User: The target is a bacterial peptidyl-prolyl cis-trans isomerase.

Target sequence: MKKIIPLLASLLLTLGTTTPHAETAIINTSEGIITCKLFTKDAPNTVANFVGLATGTKEFKDPKTSEIVKRPFYNGLIFHRVISGFMIQGGDPLGTGTGGPGYQFANENTNASFSKPGVLAMANAGPNTNGSQFFITVAPTPNLQGDYNVFGQVISGQEVADKISNVATDPLDKPITPVIIKSITIQK

Starting nanobody: QVQLQESGGGLVQAGGSLRLSCAASGYSLGIIDMGWYRQAPGKEREFVAAIIWRGRTKYADSVKGRFTISRDNAKNTVYLQMNSLKPEDTAVYYCAAVPAPSTDSHLYWGQGTQVTVSS

In silico complex, binder last:
Amino acid sequence: MKKIIPLLASLLLTLGTTTPHAETAIINTSEGIITCKLFTKDAPNTVANFVGLATGTKEFKDPKTSEIVKRPFYNGLIFHRVISGFMIQGGDPLGTGTGGPGYQFANENTNASFSKPGVLAMANAGPNTNGSQFFITVAPTPNLQGDYNVFGQVISGQEVADKISNVATDPLDKPITPVIIKSITIQK
Amino acid sequence: QVQLQESGGGLVQAGGSLRLSCAASGYSLGIIDMGWYRQAPGKEREFVAAIIWRGRTKYADSVKGRFTISRDNAKNTVYLQMNSLKPEDTAVYYCAAVPAPSTDSHLYWGQGTQVTVSS
Repeated sequence: MKKIIPLLASLLLTLGTTTPHAETAIINTSEGIITCKLFTKDAPNTVANFVGLATGTKEFKDPKTSEIVKRPFYNGLIFHRVISGFMIQGGDPLGTGTGGPGYQFANENTNASFSKPGVLAMANAGPNTNGSQFFITVAPTPNLQGDYNVFGQVISGQEVADKISNVATDPLDKPITPVIIKSITIQK
Repeated sequence: QVQLQESGGGLVQAGGSLRLSCAASGYSLGIIDMGWYRQAPGKEREFVAAIIWRGRTKYADSVKGRFTISRDNAKNTVYLQMNSLKPEDTAVYYCAAVPAPSTDSHLYWGQGTQVTVSS
């Protein structure tokens, strides 16, 4: 009788069937939800940085006090620069475009394609200057190819990103009514 | 840093034409969008025209049909052809450039060029 096989299959289910390919980021904004697949294999350190900042499990330098702290970094931050037909940019604790977590780290995934909208990438000030600021594209942007550390892709809520890119802005592309990142939760 | 150099301003009679140019140089990251703003004496700086990534154009309502923006990507230069000029078009015209996503920059401005339209 072949009834021993079901017992062995049940035992083999514990061998690491929980191997995640990618984590999912749920970006809850004042304009709606944007959900991104994170490229854990292609950009492991970038994803770990983003997840750690989002969940409050990574230390950062508080820009107001200069203290090393742990808290959900992105909660209450804004999309401080939004450009119709291009991208939305956020994750600056100062809200000005010049802030970050008090550290920088190397590029990982600079060969990823910008040929489709919904690319999630780190903003920077040149090679290997990744910190906390990120952007989401709302159109094909092949002119960005090679210059940015890509760590994810929108899998739902692209219409929310599109909406954010079209809000009224001042001359520096800052939304007149703040677009707030309420929370970023990570789903494994 | 991005440097913007405007040229082509001057004095013109109403109904006349001018062509403004703005050349962008410097900065290791690319320039995404280029455009024009203007500021009349005692007024806030206002949007005139922009040419966006992929050549899409935007115009202020007050200049639609009279002004045409174009871009030479090889030269990183934007042009503003201004036709059927009116006295209310008199202003300092500023070139503006939008850099690629950055943690050290926002809109870049030129020094401005005077356009004066006499009646």

Expert: All structures and outcomes here come from predictions of the interface, not from measurements of binding.

User: The first step is P101A in the nanobody's CDR3, numbering sequentially along each chain. What happens?

Expert: Predicted binding is essentially unchanged. The nanobody has no reliable placement on the target with either residue, and the starting design remains the parent.

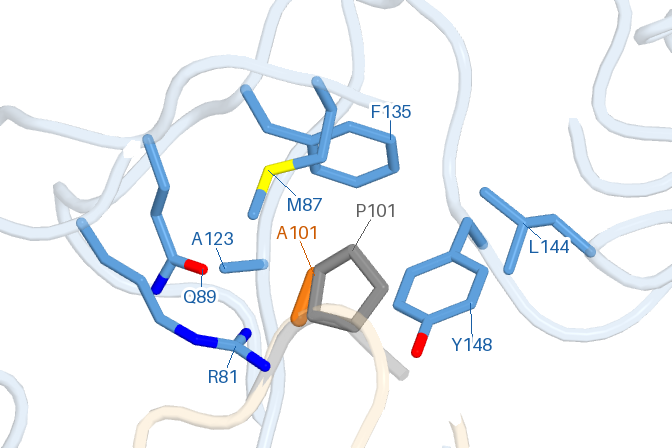
P101A is shown with target residues including F135 and Y148, with the old side chain gray, the new one orange and the target's residues blue. Only one of the repeated predictions is pictured each time, with dashes for its possible hydrogen bonds; the discussion ignores those that don't recur across predictions.

User: What about R54M/D104M, in CDR2 and CDR3?

Expert: The design is no more likely to bind, by the model. Trading these charges for methionines still gives no dependable pose, so the parent stays.

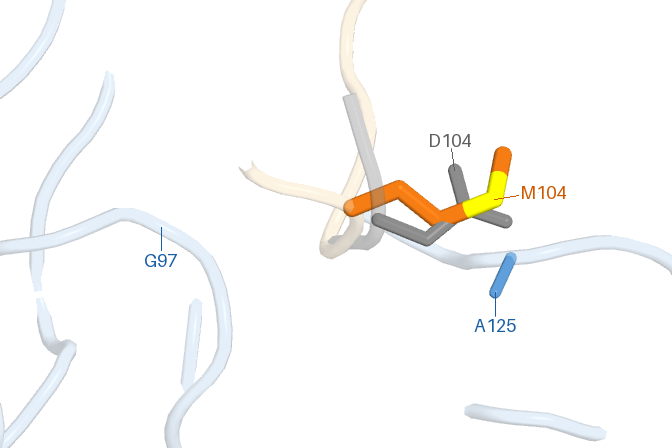
D104M is shown with target G97 and A125.

User: And V98R/P101A, both in CDR3?

Expert: This is predicted to improve binding and becomes the parent. A defined pose emerges, with binder R98 forming a salt bridge to target D173 and resting against target R81 despite their like charges. Binder A101 nestles against target A123, F135 and Y148, while its backbone hydrogen-bonds to target N124 and Y148. P101A alone makes no difference, so V98R appears necessary for the gain, though it may need the alanine too.

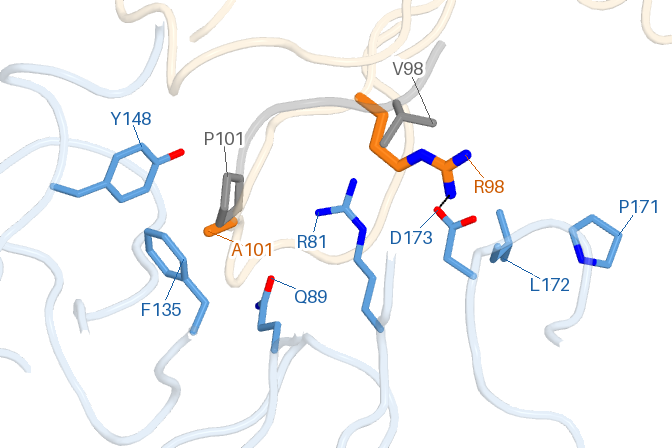
V98R/P101A is shown with target residues including R81, F135, Y148 and D173.

User: What does G30N/R54I do, in CDR1 and CDR2?

Expert: The modelled interaction gets stronger, and both replacements are kept. Binder R54 only grazes target G85 and A139, whereas I54 lies against target G85 and F86, a suitable surface for a nonpolar side chain. Binder position 30 stays peripheral. Elsewhere, binder I31, I52 and W53 gain packing, while I32, A100 and A101 lose contacts. Better CDR2 packing may explain the gain, but neither replacement is isolated.

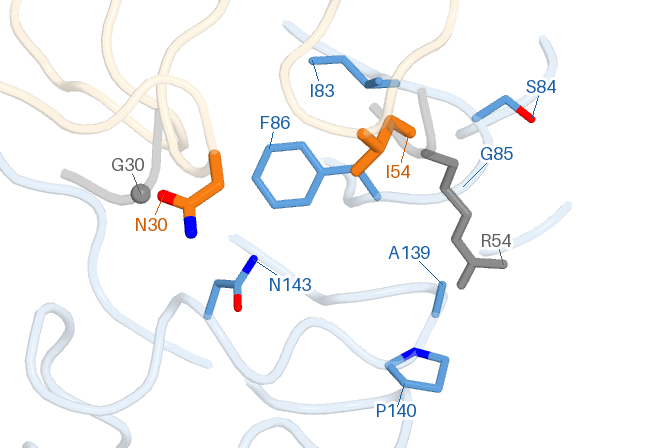
G30N/R54I is shown with target residues including G85, F86 and N143.

User: How does A100N/S102H fare in CDR3?

Expert: It is predicted to impair binding severely and is dropped. In the parent, binder A100 sits against target F86, and the backbones of binder A100 and S102 hydrogen-bond to target Y148 and Q89, respectively. The variant has no reliable pose. A polar amide may suit the aromatic surface poorly, or histidine may crowd the loop.

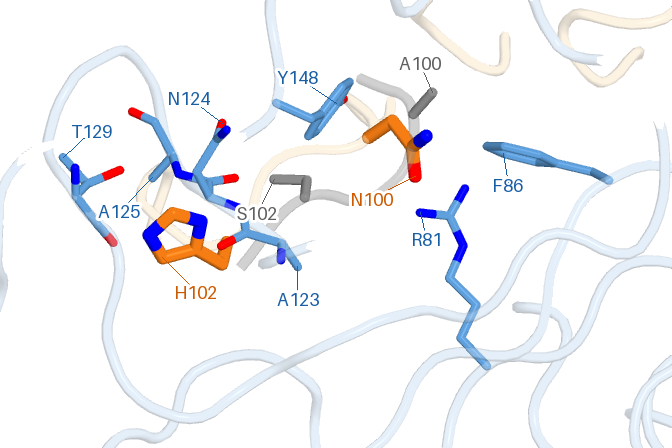
A100N/S102H is laid onto the parent's pose, with target residues including F86, N124 and Y148.

User: What comes of N30V/T103A, in CDR1 and CDR3?

Expert: It is predicted to be harmless but brings no gain, so the parent stands. Either residue at binder position 30 just brushes target N143. Binder A103 lacks threonine's hydroxyl bonds to the backbone of target N124 and A125, but keeps the packing and the backbone bond to N124. New backbone bonds, from binder A103 to target Q133 and binder S105 to target G97, may compensate.

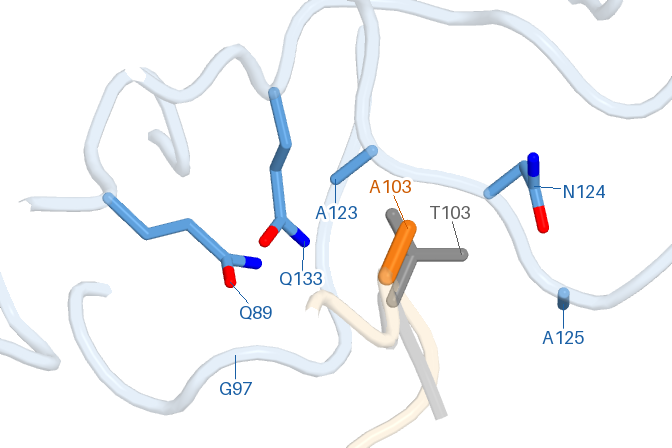
T103A is shown with target residues including N124, A125 and Q133.

User: And I54N by itself, in CDR2?

Expert: This replacement is predicted to stabilize the complex and is carried forward. Local contacts do not explain why: binder I54 rests on target G85 and F86, while N54 has no steady partner. The pose shifts, bringing binder Y27 against target G126 and P127, and binder I32 against target F86. Binder I31 and F47 lose packing, and binder D33 loses its salt bridge to target R81. The benefit may lie in the overall repositioning.

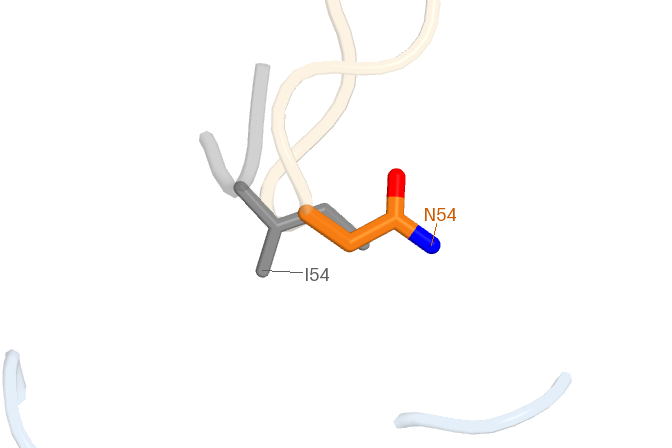
I54N is shown with the old binder laid onto the new pose and no target residue near enough to draw.

User: The next step is W53F/P99R/A100L, across CDR2 and CDR3. What follows?

Expert: The design is more likely to bind, by the model, and becomes the parent. Binder F53 keeps tryptophan's contact with target F86 and exchanges target G85 and A139 for N143. Binder R99, like the proline, bonds to target R81 through its backbone. Binder L100 stays on target F86, with its backbone bond switching from target R81 to Y148.

The pose shifts again, restoring the bridge from binder D33 to target R81. Binder Y27 loses its packing, and binder N30 bonds to target N143 instead of D147. Leucine may cover target F86 better than alanine, but the credit cannot be divided.

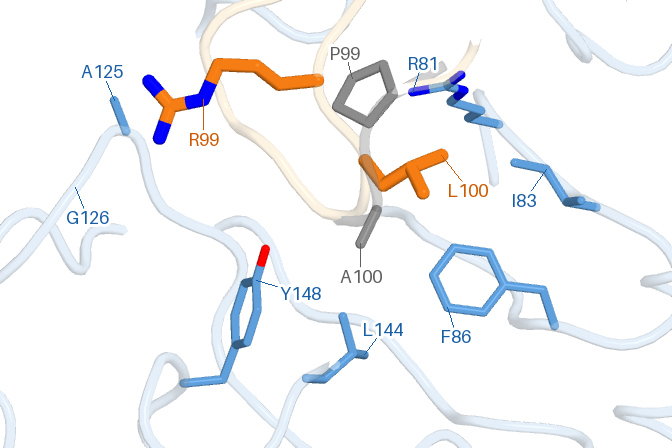
P99R/A100L is shown with target residues including R81, F86 and Y148.

User: What about R98G/S105G in CDR3?

Expert: The modelled interaction gets much weaker, so the parent stays. Binder R98 lies against target R81 and L172 and hydrogen-bonds to the latter's backbone, whereas G98 holds no steady contact. Binder S105 rests on target G97, which G105 only skims, and binder L107 comes off target L172. Lost packing and a floppier loop are both plausible causes.

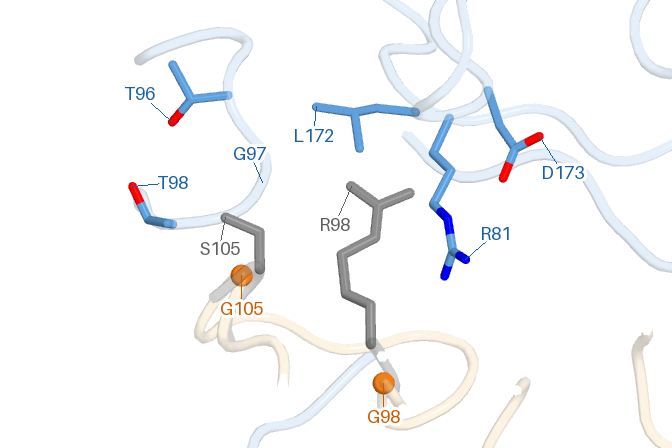
R98G/S105G is shown with target residues including R81, G97 and L172.

User: And I31L/R99N, in CDR1 and CDR3?

Expert: The pair is predicted to be very harmful and is discarded. Binder position 31 loses a faint contact with target N143, while position 99 keeps its backbone bond to target R81. These small changes do not account for so large a drop.

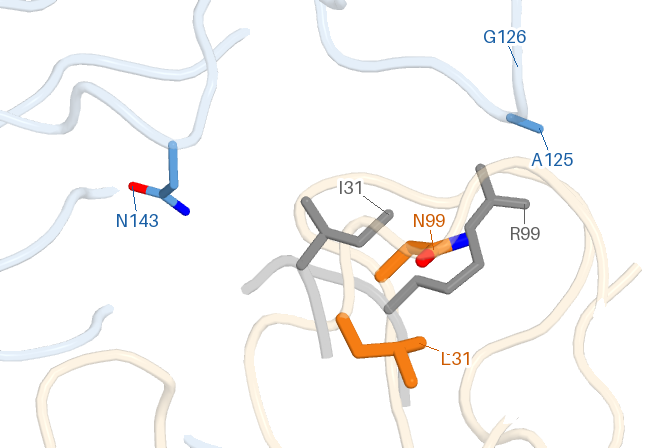
I31L/R99N is shown with target A125, G126 and N143.

User: What happens with I31R/I52N, in CDR1 and CDR2?

Expert: This step is predicted to be helpful and gives the new parent. Where binder I31 merely brushes target N143, R31 hydrogen-bonds to that residue's backbone and forms a salt bridge with target D147. Binder N52 gives up isoleucine's packing against target F86, while binder N54 and S105 gain bonds to the backbones of target S84 and G97. Arginine's reach and charge offer a likely explanation, though it is not tested alone.

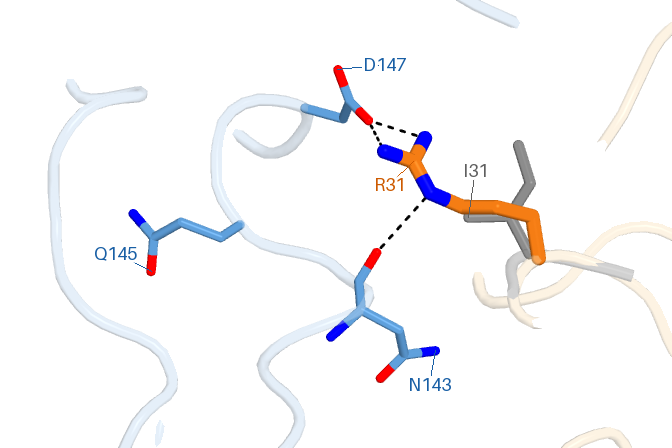
I31R is shown with target N143, Q145 and D147.

User: How about N52S/R99E/A101Y, in CDR2 and CDR3?

Expert: It is predicted to destabilize the complex greatly and is not kept. Binder S52 loses asparagine's light contacts, and binder E99 loses the backbone bond to target R81. Binder Y101 lies against target F86, L144 and Y148, but lacks alanine's contact with target F135 and backbone bond to target N124. Binder S102 also lets go of target Q89. Tyrosine's bulk may displace the loop, although the charge reversal could matter too.

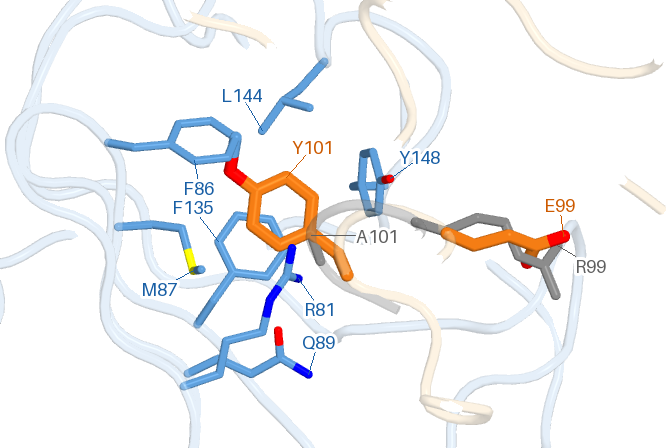
R99E/A101Y is shown with target residues including R81, F86, F135 and Y148.

User: What does R98A/A101V do in CDR3?

Expert: The design is less likely to bind, by the model, and the parent remains. Binder A98 loses arginine's hold on target R81 and L172. Binder V101 keeps alanine's contacts and adds packing against target F86, M87, Q89 and A123, while binder F47 leaves target P171. Losing the arginine may outweigh the extra packing, but valine's own effect is unknown.

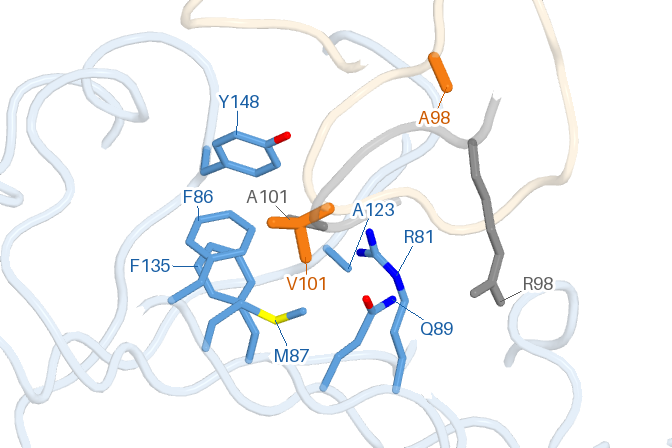
R98A/A101V is shown with target residues including R81, M87, F135 and Y148.

User: And D33P/T103P/S105V, in CDR1 and CDR3?

Expert: The modelled interaction becomes far weaker, and these replacements are dropped. No dependable pose remains. In the parent, binder D33 pairs with target R81, binder T103 bonds to the backbone of target N124 and A125, and binder S105 to that of target G97. The step removes a charge, the hydroxyls and, through proline, backbone hydrogen-bond donors, any of which could matter.

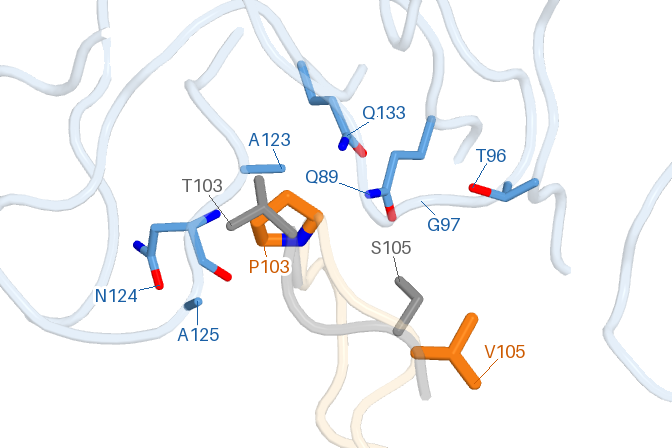
T103P/S105V is shown with target residues including G97, N124 and A125.

User: What about D104A alone, in CDR3?

Expert: It is predicted to impair binding, so the parent is retained. Both side chains only graze target G97, N124 and A125, leaving the loss unexplained by contacts. Aspartate might support the loop's shape or charge balance.

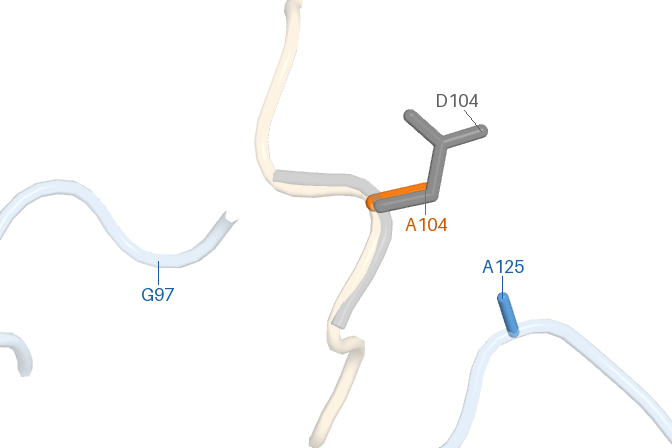
D104A is shown with target G97 and A125.

User: Which design is best overall, and what does this target want from a binder?

Expert: The best carries G30N/I31R/I52N/W53F/R54N/V98R/P99R/A100L/P101A. It has a confidently modelled interface and is predicted to bind far better than the start.

Its sequence: QVQLQESGGGLVQAGGSLRLSCAASGYSLNRIDMGWYRQAPGKEREFVAAINFNGRTKYADSVKGRFTISRDNAKNTVYLQMNSLKPEDTAVYYCAARRLASTDSHLYWGQGTQVTVSS

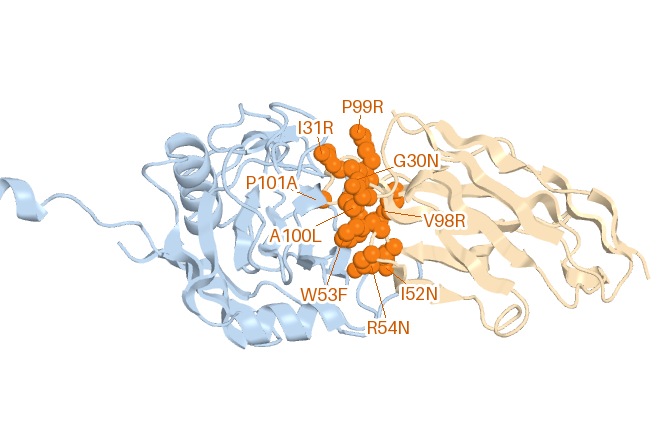
The whole final complex is shown with the target pale blue, the binder pale orange and side chains that differ from the start as orange spheres.

The predictions favor an interface centered on CDR3. Binder position 98 suits a long arginine reaching target L172, and position 100 a nonpolar side chain against target F86. A small alanine at binder position 101 fits by target F135 and Y148, with its backbone bonded to target N124. Binder S102, T103 and S105 supply small polar groups that bond to the target's backbone, though the hydroxyl of T103 appears dispensable. Aspartate is preferred to alanine at binder position 104.

Around that loop, the model favors complementary charges: binder R31 with target D147, binder D33 with target R81, and the unvaried binder K58 with target D173. The aromatic binder residues F53 and F47 cover target F86 and P171, and asparagine is preferred to isoleucine at binder position 54.

The predictions disfavor binders that shorten R98, exchange R99 for asparagine or glutamate, make position 100 polar, put bulky rings at 101 or 102, or place proline at 33 or 103. Each of these warnings comes from combined replacements, so the blame on any single position is tentative.